The target is an EthD domain-containing protein from Lachnospiraceae.

Target sequence: MIKFSVLYPYKKGAWFDSKYYSKHHIAPYRNDPLVKGIIVESGDYSRDFQNPPQYMCIAHFFYDSMEDLYLSRSPERVASQIKDNVNFTNITATNLVSQIPYYNITKLESAGQE

Starting minibinder: SEEMFEELEDAYEKVVEADEDEKEEARNEFFDLTKEYAKNADPALKERLVEMVTPMLLENEEVGAAYLEKSS

Predicted structure:
């Protein structure tokens, strides 16, 4: 199992509409059977509470393989995402592909229950 | 249609053959072309496009990583 992560770093003047992102921007991936899970994290504060968070949002998308990741993130979907970015952020994201050698998730409920 | 796929294959070949200082530009041209064709293709052509591109991204880790930089 692998994870594709999208990170939206804080910068002065940045904005990020997390409700739009979670509801609209990632909707194609909620309906994609290749995506085995989605986690969207909102940054609320830095460790010292005196500074903004390092990241305004971090999103994680889980796949069984790199092939499934590329099939899911097709050229059409990537092009559509580029066009949609202006609707929720002015941040240039960075991303990361990770292997997951260990996970243990308990008491985490699905989206739409919170 | 067939001309579109020939153009994509030629663009990918340029990525493979490019010198180190030209690889980034060649990759960006390949990605822009792929996205442009995907936007306007009918469902059957979109499926063929994905079937052509996915192996290219899998076989070349640098191309695959660069491709994902714009995904959100």
């Amino acid at each position: 199992m692998i994870k594709f992560s999208v990170l939206y770093p804080y910068k002065k003047g940045a904005w990020f509409d997390s409700k739009y992102y979670s509801k609209h921007h990632i909707a194609p991936y909620r309906n994609d059977p290749l995506v085995k899970g989605i986690i969207v994290e909102s940054g609320d504060y830095s460790r010292d509470f005196q500074n903004p968070p390092q990241y305004m949002c971090i999103a994680h998308f889980f796949y069984d393989s790199m092939e499934d990741l590329y099939l899911s993130r097709s050229p059409e979907r990537v092009a559509s995402q580029i066009k949609d970015n202006v609707n929720f952020t002015n941040i240039t994201a960075t991303n990361l592909v990770s292997q997951i050698p260990y996970y243990n998730i308990t008491k985490l409920e699905s989206a739409g229950q919170e | 249609s067939e001309e579109m796929f020939e153009e994509l294959e030629d663009a990918y070949e340029k990525v493979v053959e490019a010198d180190e200082d030209e690889k980034e530009e060649a990759r960006n041209e390949f990605f822009d072309l792929t996205k442009e064709y995907a936007k306007n293709a009918d469902p059957a052509l979109k499926e063929r496009l994905v079937e052509m591109v996915t192996p290219m991204l899998l076989e070349n880790e640098e191309v695959g990583a660069a491709y994902l930089e714009k995904s959100s």

Every structure and binding outcome here comes from computation, not from experiment.

## Trial 1: Leu68, Ser71 and Ser72

The binder takes glutamine in place of Leu68, arginine in place of Ser71 and glutamate in place of Ser72. Leu68 nestles against the target's Phe4, Leu69 and Tyr70. Ser71 hydrogen-bonds to the target's Arg73 and Gln81, and Ser72 to its Tyr21, His25, Gln81 and Asn85.

These swaps leave a much weaker predicted binder, with no reliable placement on the target. Losing a hydrophobic anchor or crowding the serines' polar niche could each explain it. The starting sequence remains the working design.

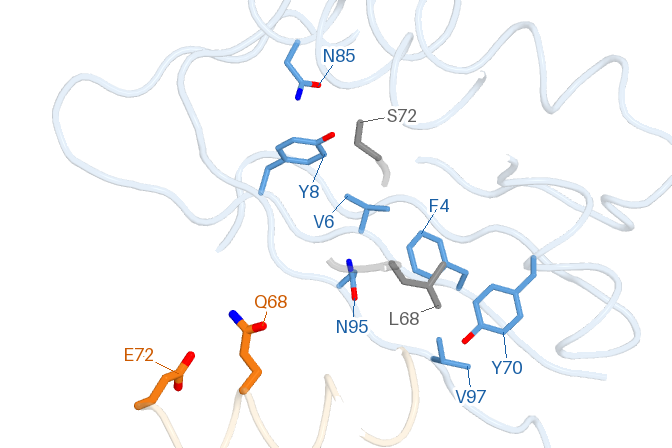
Glutamine at 68 and glutamate at 72, overlaid on the earlier pose near target Phe4, Tyr70, Asn85 and Asn95, with old side chains gray, new ones orange and target residues blue. These views use one predicted model apiece and draw its polar contacts as dashes; the text counts only contacts that most of the models share.

## Trial 2: Lys39

Methionine goes in place of Lys39, which sits on the binder's second helix without any lasting target contact.

Predicted binding moves sharply upward. Met39 lies against the target's Glu76 and Ala79, and the binder's Lys35 and Leu49 now reach the target's Pro75, though Ser71 loses some contacts. An uncharged, flexible chain probably covers this helical surface better than lysine does. Met39 joins the working design.

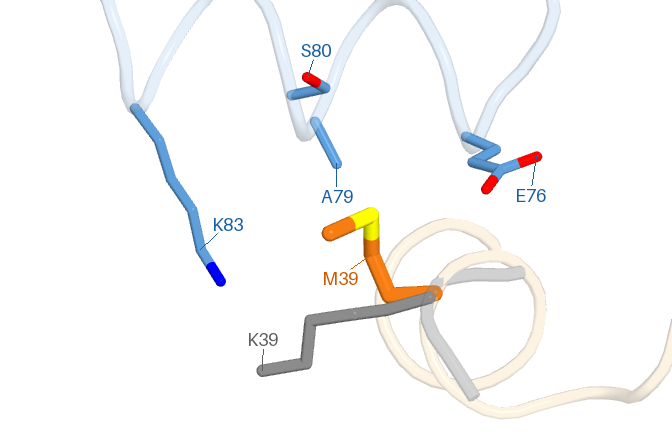
Methionine in place of Lys39, with target Glu76, Ala79, Ser80 and Lys83.

## Trial 3: Leu49, Ala65 and Leu68

This trial puts methionine in place of Leu49, isoleucine in place of Ala65 and methionine in place of Leu68. Leu49 touches the target's Pro75, Ala65 grazes its Tyr70, and Leu68 fits against its Phe4, Leu69 and Tyr70.

Judged against the working design, the predicted effect is a large reduction in binding. No dependable complex emerges, and the swaps are dropped. All three are hydrophobic, so shape may be the problem, but no single one can be blamed.

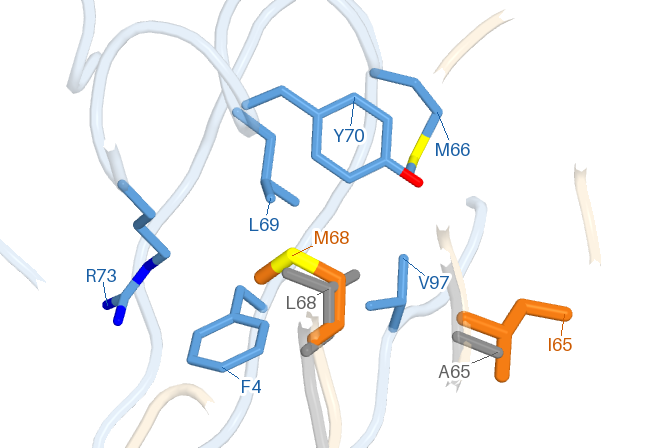
Methionine at 68 and isoleucine at 65, with target Phe4, Met66, Leu69 and Tyr70.

## Trial 4: Lys35

Next comes methionine in place of Lys35, a second-helix residue resting on the target's Pro75 and Ala79.

Per the model, this probably enhances recognition of the target. Met35 keeps both contacts and adds the target's Val78, while the binder's Phe31 reaches Val78 and Ile82 on the target. This patch is nonpolar, so it likely prefers a chain of similar length without lysine's charge. Met35 is carried forward.

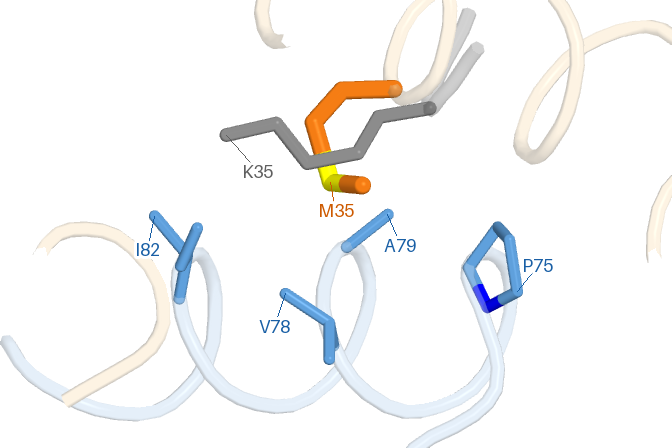
Methionine in place of Lys35, with target Pro75, Val78, Ala79 and Ile82.

## Trial 5: Leu57

On the binder's third helix, isoleucine goes in place of Leu57, which leans on the target's Tyr70.

The binder is now expected to bind much less tightly. Ile57 still meets Tyr70, but the binder's Thr54 and Leu58 lose the target's Leu71 and Met66, respectively. Isoleucine branches right beside the backbone, which may disturb how this helix sits. Leu57 stays.

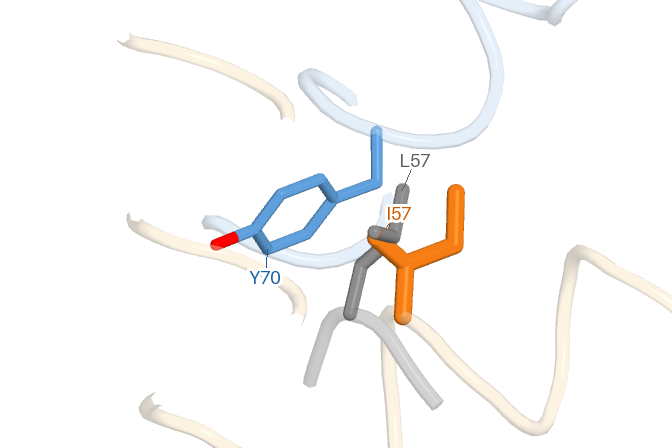
Isoleucine in place of Leu57, with target Tyr70.

## Trial 6: Glu69

Arginine goes in place of Glu69, a fourth-helix residue that only brushes the target's Asn95.

The target is predicted to find this an essentially unchanged partner. Arg69 makes the same glancing contact, suggesting that the sign of the charge matters little here. The working design keeps Glu69.

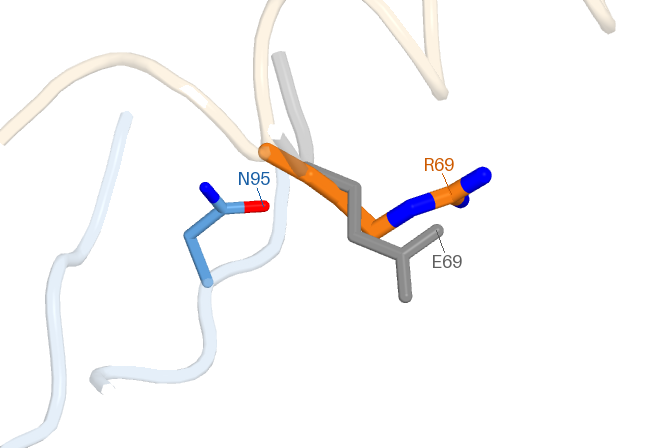
Arginine in place of Glu69, with target Asn95.

## Trial 7: Thr34, Glu69 and Lys70

The binder takes alanine in place of Thr34, arginine in place of Glu69 and leucine in place of Lys70. Thr34 rests on the target's Pro75, while Glu69 and Lys70 skim its Asn95 and Ile82, respectively.

The trio leaves a stronger predicted binder, and all three swaps are kept. Ala34 still meets Pro75, Arg69 stays peripheral, and Leu70 lightly touches the target's Val78 and Ile82. The binder's Met35 gains Ile82 as Phe31 loses its hold.

Arg69 made little difference alone, so the gain probably comes from one or both of the others. Each removes a polar group beside a nonpolar patch.

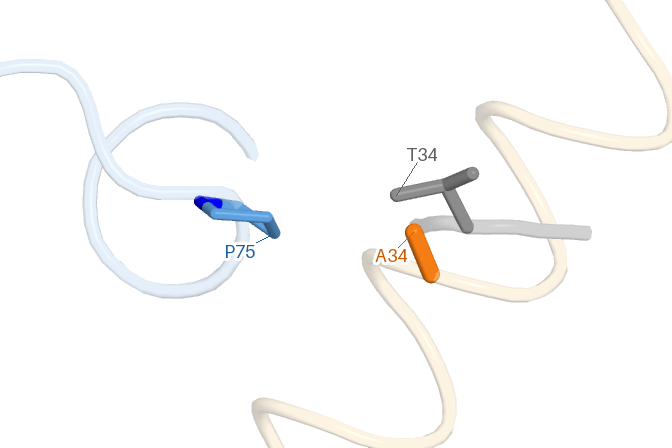
Alanine in place of Thr34, with target Pro75.

## Trial 8: Lys46, Leu58 and Tyr67

Here histidine goes in place of Lys46, threonine in place of Leu58 and arginine in place of Tyr67. Lys46 forms a salt bridge with the target's Glu76, and Leu58 covers its Met66, Glu67 and Tyr70. The binder's Tyr67 lies against the target's Tyr70 and Val78 and hydrogen-bonds to the backbone of Arg73 and Ser74.

Predicted binding heads steeply downward. The binder shifts: His46 lands by the target's Lys83 and Val86, Thr58 makes only faint contact, and Ala34 and Met35 leave the target's Pro75. Arg67 finds backbone hydrogen bonds, but these apparently cannot offset losing a salt bridge, a leucine and an aromatic ring together. None of the swaps is kept.

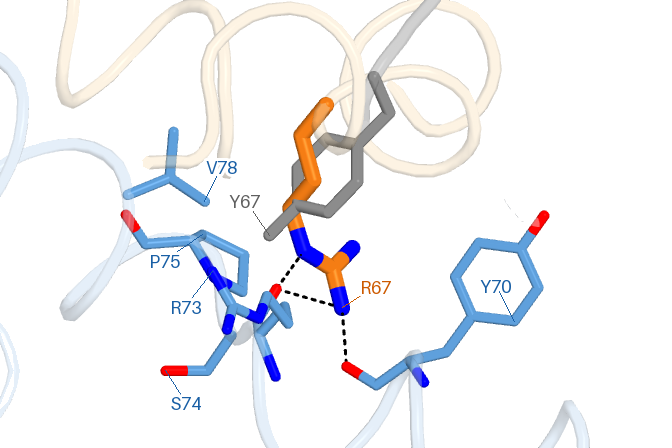
Arginine in place of Tyr67, with target Tyr70, Arg73, Ser74, Pro75 and Val78.

## Trial 9: Arg69

Leucine goes in place of the binder's Arg69, which has just a light touch on the target's Asn95.

Relative to the working design, the modelled effect is a severe reduction in binding, with no trustworthy docking. So small a contact does not explain this. Since glutamate and arginine both serve, the position may need a polar, water-friendly side chain. Arg69 remains.

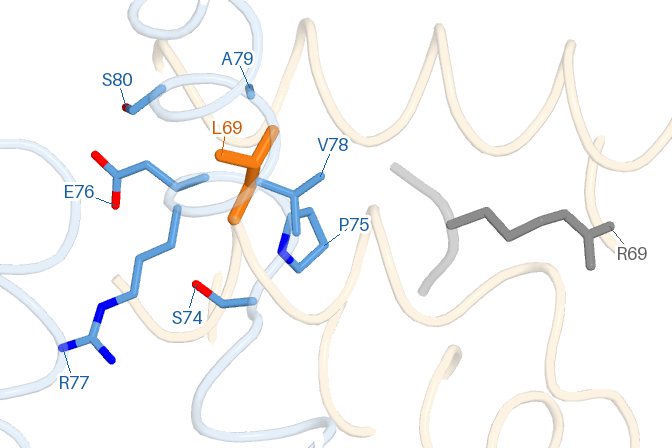
Leucine in place of Arg69, overlaid on the earlier pose, with the target stretch from Ser74 to Ser80.

## Trial 10: Glu25, Met35 and Arg69

The swaps are lysine in place of Glu25, phenylalanine in place of Met35 and glutamate in place of Arg69. Glu25 has no persistent target contact, Met35 spans the target's Pro75, Val78, Ala79 and Ile82, and Arg69 grazes its Asn95.

The model suggests that recognition of the target probably stays intact. Phe35 covers the same residues as methionine, while Lys25 and Glu69 remain uninvolved or marginal. The patch seems to accept a ring as well as a flexible chain, but the working design stays as it is.

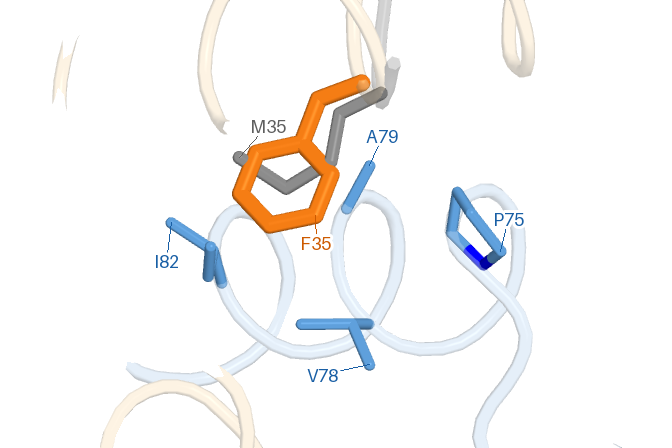
Phenylalanine in place of Met35, with target Pro75, Val78, Ala79 and Ile82.

## Trial 11: Gly64, Ala65 and Leu68

The binder's fourth helix takes histidine in place of Gly64, aspartate in place of Ala65 and isoleucine in place of Leu68. The first two sit at the edge of the target's Tyr70, and Leu68 contacts that ring along with the target's Phe4 and Leu69.

This variant is expected to bind far less tightly, and its position on the target is unresolved. Added bulk, a new charge or altered branching near Tyr70 could each be responsible. All three swaps are discarded.

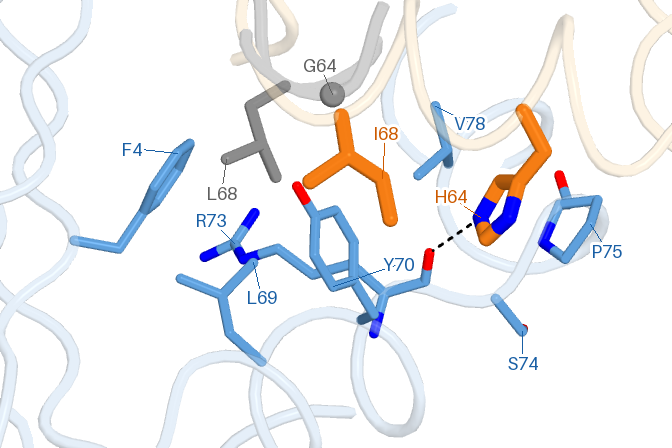
Isoleucine at 68 and histidine at 64, with target Phe4, Leu69, Tyr70 and Arg73.

## Trial 12: Leu70

Isoleucine goes in place of the binder's Leu70, which lightly touches the target's Val78 and Ile82.

The target is predicted to find this a looser partner. Ile70 presses on Val78, but the binder's Ser71 loses the target's Phe4 and Gln81, and Ser72 loses its hydrogen bond to the target's Tyr21. Branching near the backbone may nudge the binder's tail out of position. Leu70 is retained.

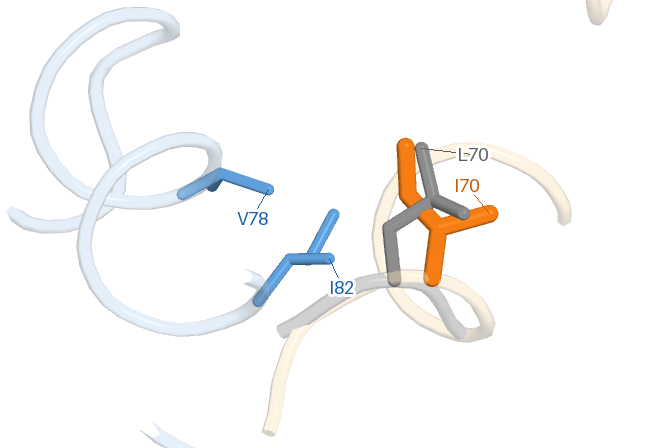
Isoleucine in place of Leu70, with target Val78 and Ile82.

## Trial 13: Leu57

This trial puts tryptophan in place of Leu57, the binder's third-helix contact with the target's Tyr70.

The swap leaves a far weaker binder in the prediction, with no convincing bound arrangement. Tryptophan's double ring is probably too large for the space beside Tyr70, and it is not adopted.

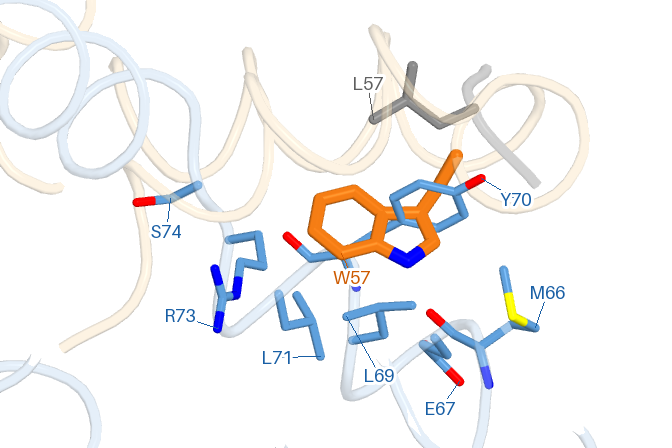
Tryptophan in place of Leu57, overlaid on the earlier pose, with target Met66, Glu67, Tyr70 and Leu71.

## Trial 14: Leu57

Phenylalanine now goes in place of Leu57, again facing the target's Tyr70.

Predicted binding shows no clear move in either direction. Phe57 keeps the Tyr70 contact, and the binder's Val53 picks up the target's Pro75. Phenylalanine, like leucine, branches farther out than isoleucine and is smaller than tryptophan, which may be why both fit. The working design keeps leucine.

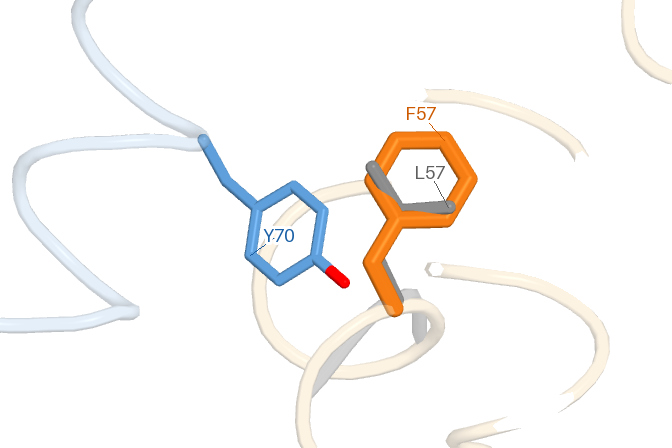
Phenylalanine in place of Leu57, with target Tyr70.

## Trial 15: Met39, Tyr67 and Arg69

The binder takes glutamine in place of Met39, serine in place of Tyr67 and leucine in place of Arg69. Met39 lies on the target's Glu76 and Ala79, Tyr67 bridges the target stretch from Tyr70 to Val78, and Arg69 skims the target's Asn95.

Against the working design, the computed effect is a large reduction in binding, and no credible complex forms. Leucine at 69 did as much alone, so the cost of the other swaps is unknown, although serine could hardly fill a tyrosine's space. The set is dropped.

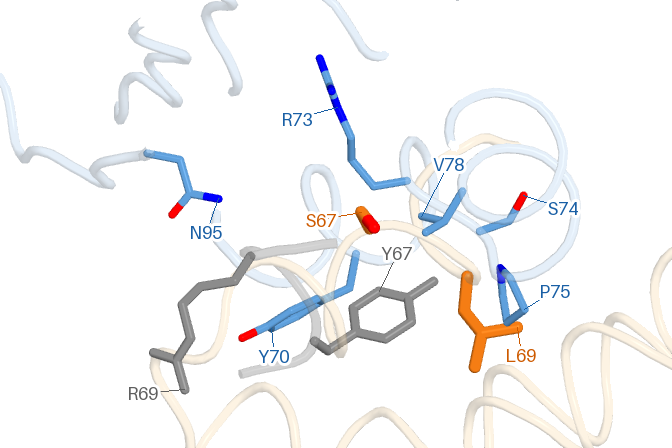
Serine at 67 and leucine at 69, overlaid on the earlier pose, with target Tyr70, Arg73, Val78 and Asn95.

## Trial 16: Ala65

Methionine goes in place of the binder's Ala65, which just reaches the target's Tyr70.

Per the model, recognition of the target is probably about the same. Met65 extends to the target's Val97, so there appears to be room for a flexible chain but little reward for it. Ala65 stays.

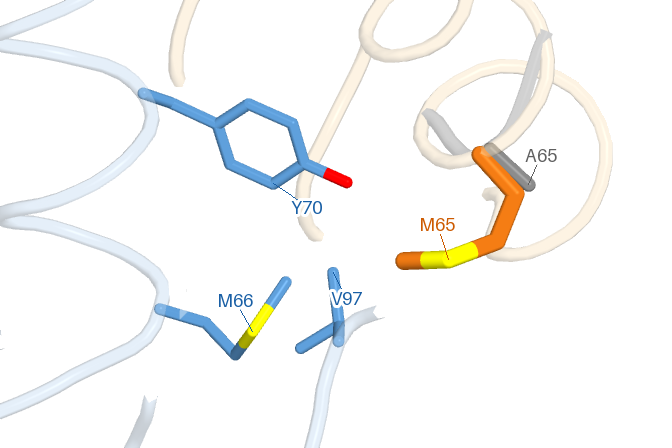
Methionine in place of Ala65, with target Met66, Tyr70 and Val97.

## What this target wants

The best design is the one from trial 7, carrying Ala34, Met35, Met39, Arg69 and Leu70. Its interface is modelled with confidence, and it is predicted to bind much better than the starting sequence.

Final minibinder: SEEMFEELEDAYEKVVEADEDEKEEARNEFFDLAMEYAMNADPALKERLVEMVTPMLLENEEVGAAYLRLSS

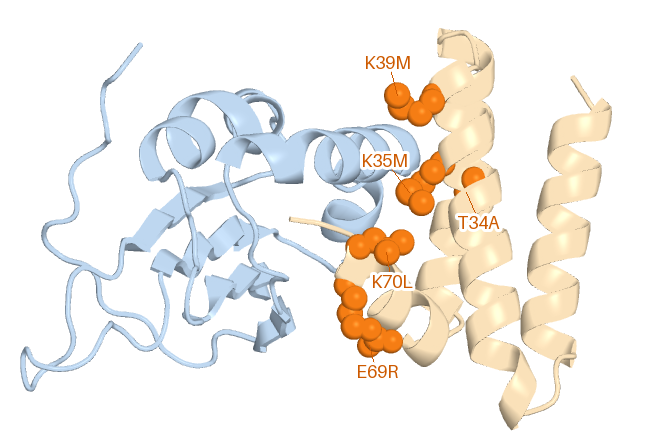
The final complex, with the target pale blue, the binder pale orange and side chains that differ from the start as orange spheres.

The predictions favor nonpolar cover for the target's helical face at Pro75, Val78, Ala79 and Ile82. The clearest evidence is methionine at binder positions 39 and 35, and phenylalanine also appears acceptable at 35. Ala34 and Leu70 suit the same face, though they were only introduced together.

Around the target's Tyr70, the predictions favor leucine or phenylalanine at binder position 57, and keeping the binder's Leu58, Tyr67 and Leu68. They also favor keeping Lys46 paired with the target's Glu76, and the small, hydrogen-bonding Ser71 and Ser72 at the binder's tail. The case for these six rests on their contacts and on combined swaps, so their individual importance is uncertain.

Binder position 69 takes either charge, but leucine there is best avoided, as are isoleucine at 57 or 70 and tryptophan at 57. Hydrophobicity is predicted to help against this target only where the side chain's position and shape suit it.